The target is thioredoxin, a small redox protein, from a fungus of the Pezizomycotina. Its binding site combines loops bearing an exposed tryptophan with neighboring helices and the edge of a strand.

Target sequence: MASSGVHNLQAHNSKADFDSARAETGTLMVVDFFATWCGPCKAIAPQVVKMSSTYPSARFYKIDVDEVPEVAQELSIRAMPTFVLFKDGQEVATVVGANPTALEAAIKQHV

Starting nanobody sequence: EVQLVESGGGLVQAGGSLRLSCVASGITSFSETVAWYRQPPGNERDWVATILRTLTFYADSVKGRFTVSRDNAKNTLYLQMNSLEPEDTATYYCWDKKRDIWGQGTLVTVSS

Predicted structure:
């Protein structure tokens, strides 16, 4: 099943939606932790959107840390952007910073 | 009336340190997300550092040199700036995200 675009988890019920998305099995989940005050987050965003089309078997999400601070705290997000990859509910990789080459490599490895 | 007032700017030689303060009045506490920005002469306002609850985040250009903190009892945000470089020269502003309010700014000039 193809999945294009990056799903934006909204603040209201956003932790619950994240937990549900993380619990889905069988496919890679790629989560972009971003903020509107983060320039590098904005700069890499078009490349992340393009990756979502290149790897349609992966599920792509973004979380605004200001809207869902409890998830950022639970995962100890300390840099922006940070990408966390989940498969079958488990964290399988983390890519810190706006590094599209490293992000794509991590996606290829786990998709 | 809600106001943010920055202070602590000035002229400093490269390698030096300054501590900026941002005092909030008219509110009991800052929003969960507060940030420092800077505007170099003739340039756009650039993000510097953010506090989100207990989390802190820094632009790559200041990481390891600047530390953001807050003192809730004094209703004050701080930006400790160490190892200052000429490219840190800018007017520094504090920002309360939820209220979308800015201070008037404090000028930092770093001479070589």
């Amino acid at each position: 099943m193809a999945s294009s675009g990056v799903h934006n988890l909204q603040a209201h019920n956003s932790k619950a939606d994240f937990d549900s998305a993380r619990a889905e099995t069988g496919t890679l989940m790629v989560v972009d932790f971003f903020a509107t005050w983060c320039g590098p987050c904005k700069a890499i965003a078009p490349q992340v959107v393009k990756m979502s089309s290149t790897y349609p078997s992966a599920r792509f999400y973004k979380i605004d840390v200001d809207e869902v601070p409890e998830v950022a705290q639970e995962l100890s997000i300390r840099a922006m952007p940070t990408f966390v990859l989940f498969k079958d509910g488990q964290e399988v990789a983390t890519v810190v910073g706006a590094n599209p080459t490293a992000l794509e490599a991590a996606i290829k490895q786990h998709v | 009336e809600v106001q943010l007032v920055e202070s602590g700017g000035g002229l400093v030689q490269a390698g030096g340190s300054l501590r900026l303060s941002c005092v909030a009045s008219g509110i009991t506490s800052f929003s969960e997300t507060v940030a420092w920005y800077r505007q170099p002469p003739g340039n756009e306002r650039d993000w510097v550092a953010t506090i989100l609850r207990t989390l802190t985040f820094y632009a790559d250009s200041v990481k390891g040199r600047f530390t953001v903190s807050r003192d809730n009892a004094k209703n004050t945000l701080y930006l400790q700036m160490n190892s200052l470089e000429p490219e840190d020269t800018a007017t520094y502003y504090c920002w309360d995200k939820k209220r979308d309010i800015w201070g008037q700014g404090t000028l930092v000039t770093v001479s070589s």

Numbering runs sequentially along each chain, without an antibody numbering scheme. All structures and effects here come from a model, so they are plausible but untested predictions.

The nanobody initially surrounds the target's W37 with W47, T50, F57, W95 and K97, while its CDR2 loop reaches the target's P69, Q73 and residues 77 to 80. Each variant is compared with the parent, the best design so far.

Is the variant with L to V at position 52 predicted to gain or lose affinity?

Prediction: It gains affinity and becomes the parent. The binder's leucine lies against the target's V65 and P69, whereas valine meets D66. Binder W47 adds contacts with the target's C38 and M80, although binder T54 loses its hydrogen bond to Q73. The shorter side chain may let the surfaces settle together differently.

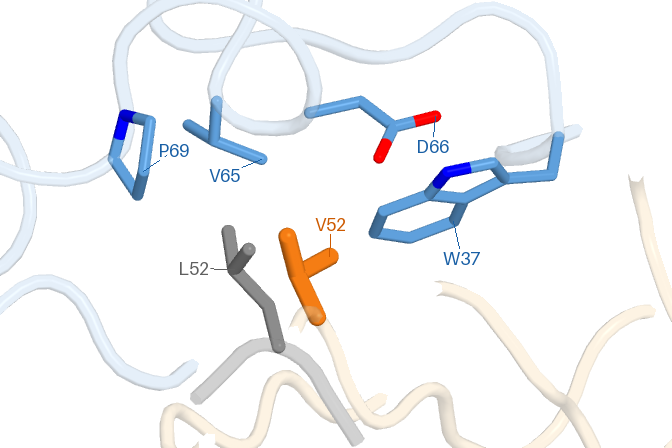
L to V at position 52 near target W37, V65, D66 and P69, with the old side chain gray, the new one orange and target residues blue. Each close-up shows one of several predicted models, with close polar atoms joined by dashes; the text goes by what most predictions agree on, which may be fewer bonds.

Do T to R at position 33, V to H at 52 and F to I at 57 make the modelled binder stickier?

Prediction: No, far less sticky, with no reliable docking. In the parent, T33 hydrogen-bonds to the target's D66, V52 rests on that same residue, and F57 covers a hydrophobic patch. Any of these substitutions could be responsible.

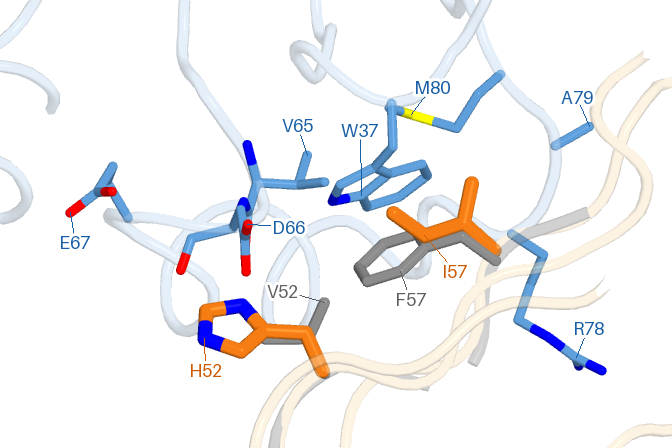
The substitutions at 52 and 57, overlaid on the parent's pose, near target W37, D66 and M80.

Does Y to V at position 58 enhance predicted affinity over the parent?

Prediction: Yes, enhanced, and valine is kept. Both residues form backbone hydrogen bonds with the target's R78 and M80, but valine also nestles against A79. Its branched shape favors an extended backbone, which may suit this strand-like pairing.

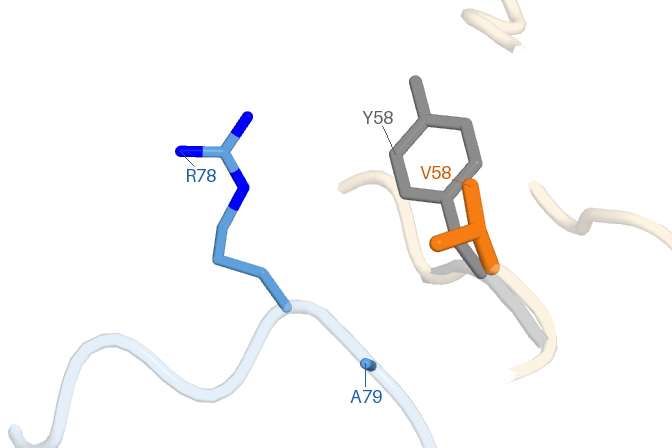
Y to V at position 58 beside target R78 and A79.

With T to V at position 33, T to K at 50 and F to N at 57, should we expect affinity to rise or fall?

Prediction: It falls sharply, and the model cannot place the binder confidently. All three original residues touch the target's W37. The variant removes a hydroxyl at 33, where the parent bonds to target D66, and puts charged or polar groups at hydrophobic contacts. Their effects cannot be separated.

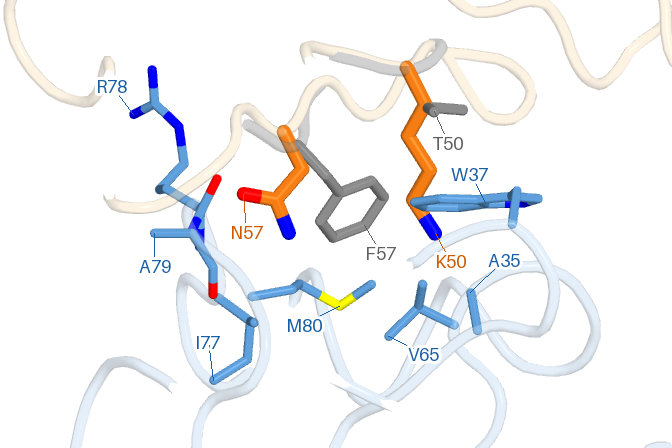
The substitutions at 50 and 57, overlaid on the parent's pose, near target W37, V65 and M80.

Is T to W at position 50 expected to make the binder stickier?

Prediction: No, much less sticky, and no dependable pose emerges. The binder's small threonine sits directly against the target's W37, probably leaving too little room for another indole ring.

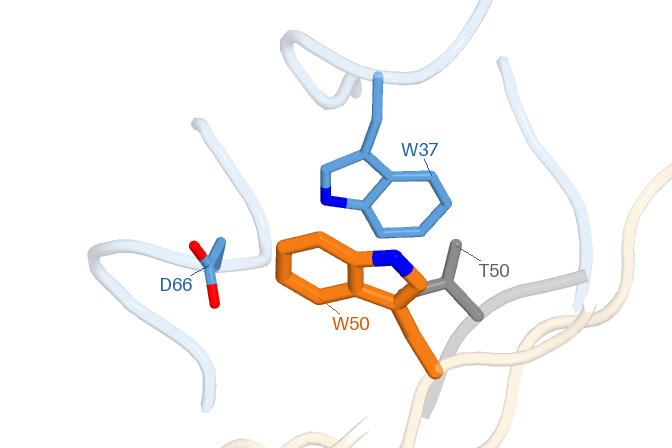
T to W at position 50 near target W37 and D66.

Does the variant with F to K at position 57 show enhanced predicted affinity?

Prediction: No, greatly diminished, with the binder's placement uncertain. Phenylalanine contacts the target's W37, V65, A72, I77, R78 and M80. Burying lysine's charge in this mostly nonpolar patch would likely be costly.

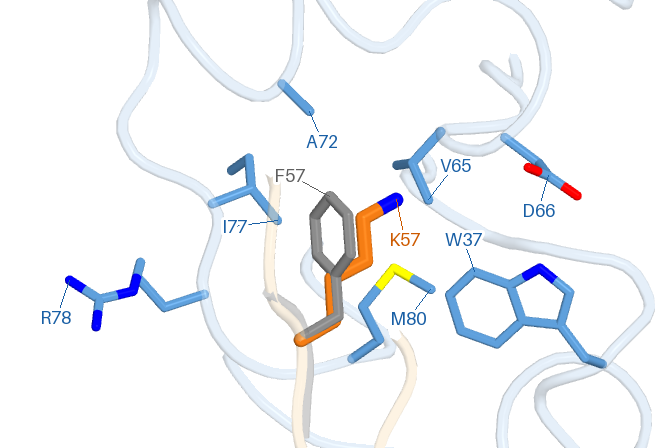
F to K at position 57, overlaid on the parent's pose, among target W37, V65, I77 and M80.

Does F to G at position 57 gain or lose affinity in the model?

Prediction: It loses a great deal, again without a convincing complex. Glycine brings no charge, but has no side chain to cover the target's hydrophobic patch. Together with the lysine result, this suggests a need for nonpolar bulk.

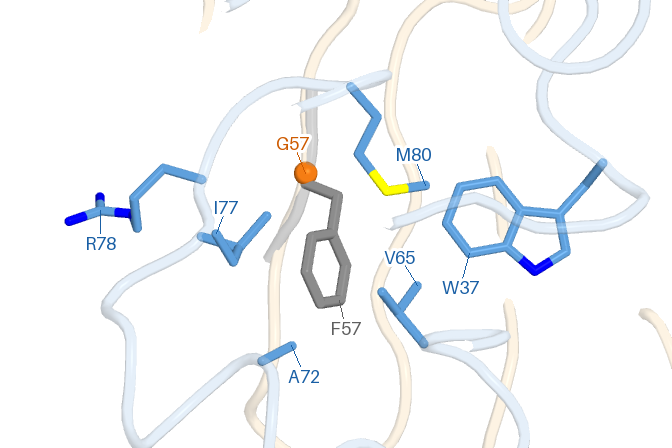
F to G at position 57, overlaid on the parent's pose, among target W37, V65, I77 and M80.

Would T to V at position 50 make the modelled binder stickier?

Prediction: No, far less sticky. Valine still touches the target's W37, but binder T33 no longer does, and binder Y37 loses its hydrogen bond to that tryptophan's backbone. Binder W47 also leaves target C38, while binder T54 regains its bond to Q73. Valine and threonine are similar in size, so the hydroxyl may matter, though the contacts do not show how.

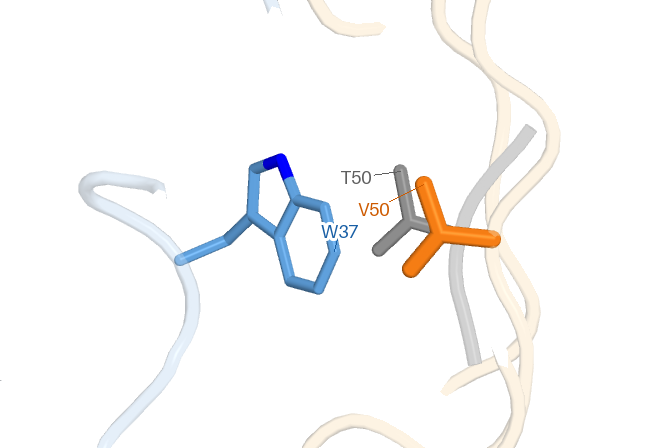
T to V at position 50 against target W37.

Do T to I at position 50, R to I at 53 and L to S at 55 together enhance predicted affinity?

Prediction: No, it is severely diminished, and no pose is trustworthy. In the parent, R53 only grazes the target's P69 and E70, while L55 leans on P69 and Q73. Losing T50 beside the target's W37 is a plausible cause, but the other substitutions may contribute.

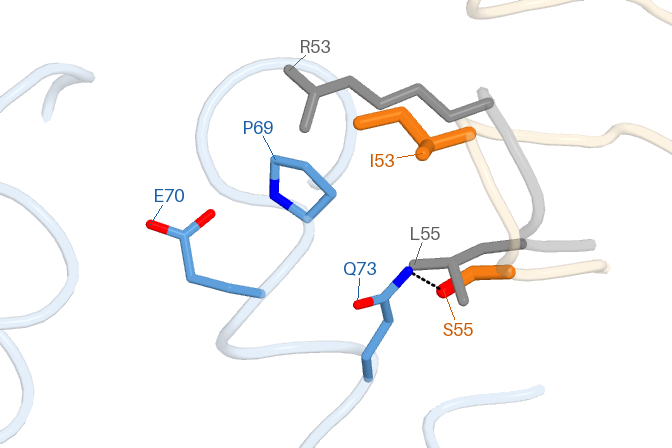
The substitutions at 53 and 55 near target P69, E70 and Q73.

Is T to N at position 56 predicted to gain or lose affinity?

Prediction: Neither; affinity is about the same, and the parent stays. Both side chains merely brush the target's I77 and R78, so swapping one small polar residue for another probably changes little.

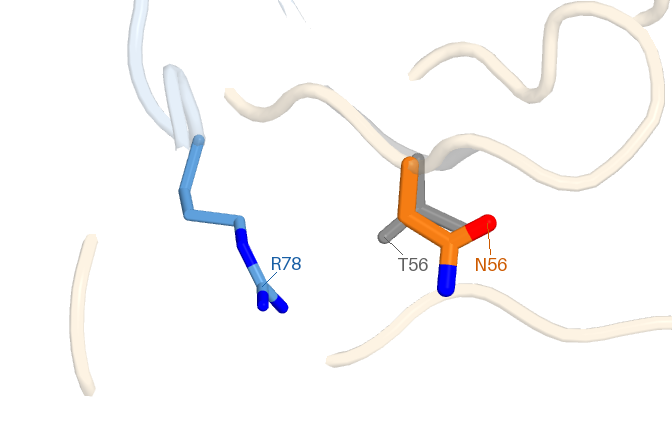
T to N at position 56 beside target R78.

Are T to S at position 28, T to Q at 56 and F to L at 57 expected to make the binder stickier?

Prediction: Yes, stickier, and all three pass into the new parent. Position 28 makes no lasting target contact before or after, and 56 remains peripheral. Leucine keeps phenylalanine's contacts except the target's A72, which binder L55 now reaches. Binder V52 adds target P69, and binder D60 gains a backbone hydrogen bond with M80. Leucine may allow a closer fit, but no variant tests it alone.

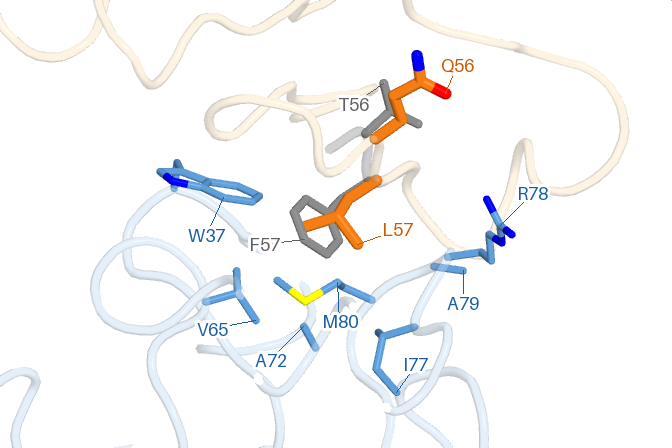
The substitutions at 56 and 57 near target W37, V65, I77, R78 and M80.

Does V to L at position 52 enhance predicted affinity over this parent?

Prediction: No, diminished. Leucine keeps contact with the target's D66 and trades P69 for V65. Meanwhile, binder L57 loses V65, and binder T33 and K97 no longer pack against D66. The extra length seems to disturb its neighbors, consistent with the earlier preference for valine.

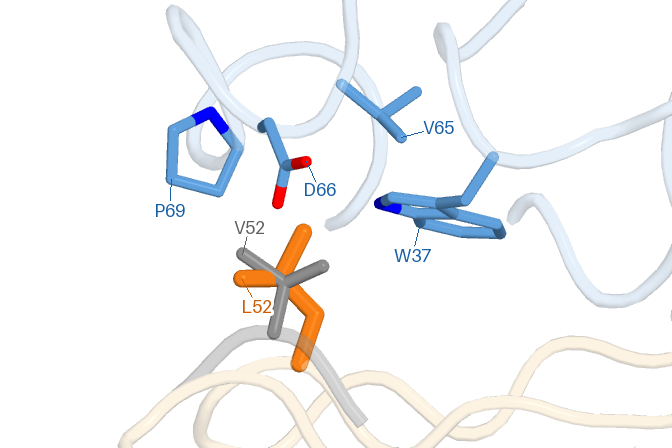
V to L at position 52 near target V65, D66 and P69.

With T to V at position 50, V to Y at 52 and K to S at 97, does modelled affinity rise or fall?

Prediction: It falls steeply, leaving no credible binding pose. Valine at 50 is already unfavorable alone. Tyrosine may also crowd the target's D66 and P69, and serine cannot reproduce the salt bridge from binder K97 to D66. How much each contributes is unknown.

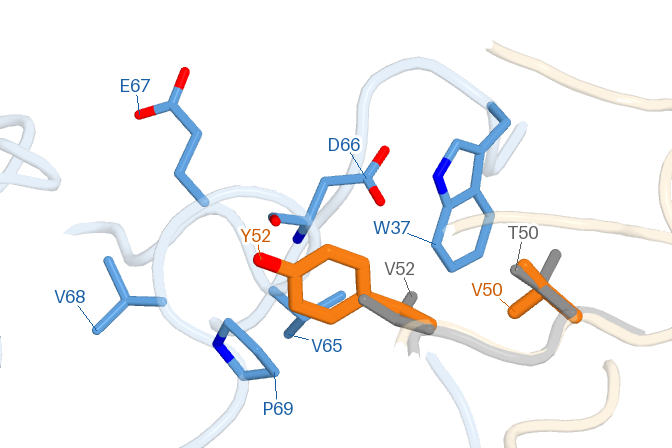
The substitutions at 50 and 52, overlaid on the parent's pose, near target W37, D66 and P69.

Should V to W at position 58 make the modelled binder stickier?

Prediction: No, less sticky. The backbone bonds from 58 to the target's R78 and M80 survive, but the side chain moves from A79 to R78. Binder L55 loses target A72, and binder D60 loses its backbone bond to M80. Like tyrosine, tryptophan may be too bulky here.

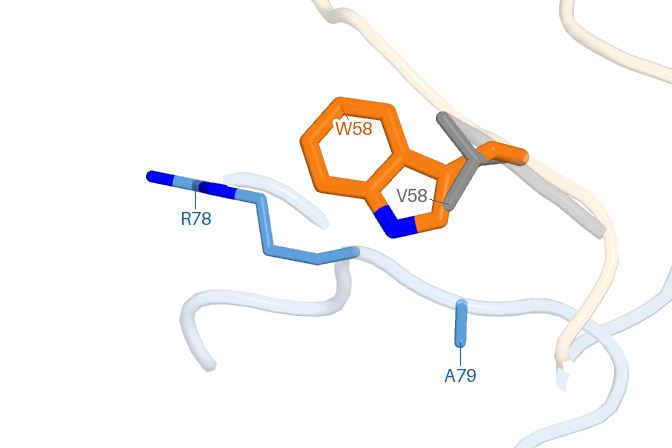
V to W at position 58 beside target R78 and A79.

Does the variant with L to R at position 55 show enhanced predicted affinity?

Prediction: No, strongly diminished. Leucine spans the target's P69, A72 and Q73, while arginine retains only Q73. Binder V52 and R53 both lose P69, and the bond from binder D60 to target M80 disappears. A compact nonpolar group apparently seats CDR2 better on this helix.

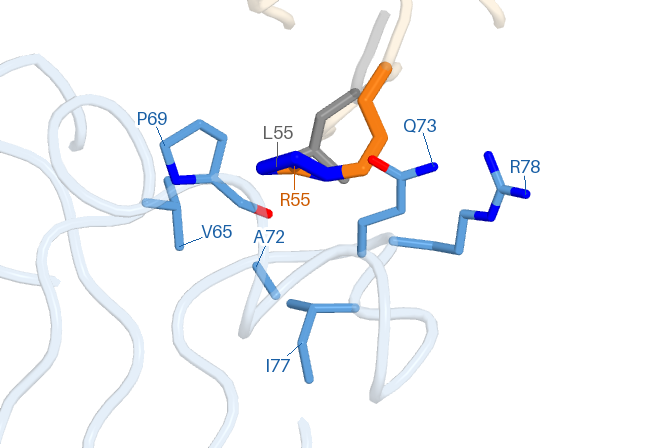
L to R at position 55 near target P69, A72 and Q73.

Do R to G at position 53, L to D at 55 and L to F at 57 raise or lower predicted affinity?

Prediction: They lower it. Glycine gives up the target's P69. Aspartate hydrogen-bonds to target Q73 but abandons P69 and A72, and phenylalanine reaches A72 while losing R78. Binder V52 also leaves P69, and binder D60 loses its bond to M80. The new hydrogen bond seems insufficient compensation, though no single substitution can be blamed.

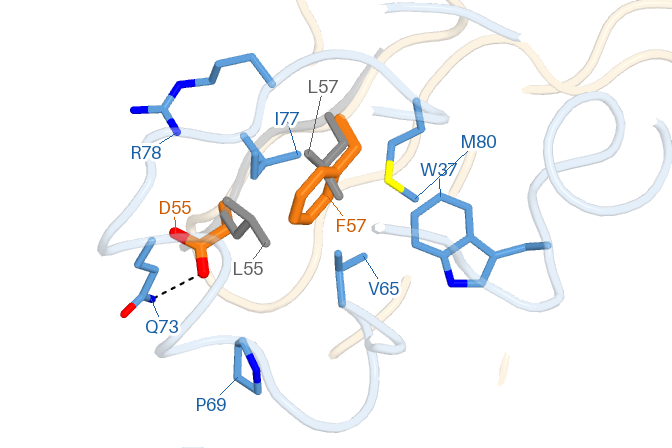
The substitutions at 55 and 57 near target W37, P69, Q73 and M80.

The best design overall carries S28, V52, Q56, L57 and V58. It has a confidently modelled interface and is predicted to bind far better than the starting nanobody.

Final sequence: EVQLVESGGGLVQAGGSLRLSCVASGISSFSETVAWYRQPPGNERDWVATIVRTLQLVADSVKGRFTVSRDNAKNTLYLQMNSLEPEDTATYYCWDKKRDIWGQGTLVTVSS

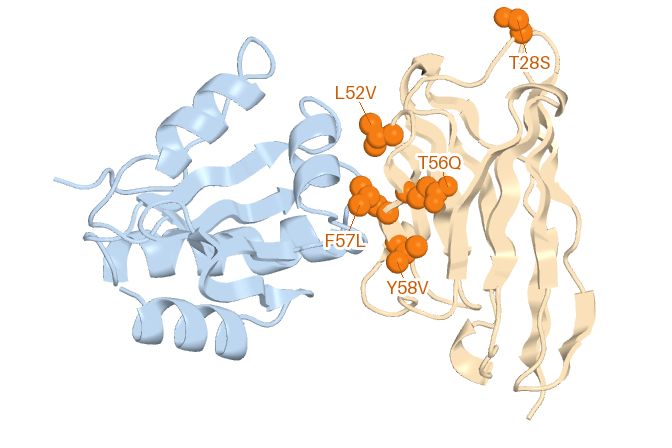
The final complex, with the target pale blue, the binder pale orange and side chains that differ from the start as orange spheres.

What does this target want from a binder? The predictions favor a close fit around its W37, supplied by the binder's Y37, W47, T50, W95 and K97, with threonine specifically preferred at 50. The binder's T33 and K97 provide a hydrogen bond and a salt bridge to target D66, although neither is varied alone.

Along CDR2, the predictions favor compact valines at 52 and 58, leucine at 55 against the target's helix, and a substantial hydrophobic residue at 57, either leucine or phenylalanine. The backbones of binder residues 58 and 60 pair with the target's loop around R78 and M80, while position 56 tolerates modest polar changes. They argue against replacing T50, enlarging 52 or 58, putting charge at 55 or 57, and stripping away the side chain at 57.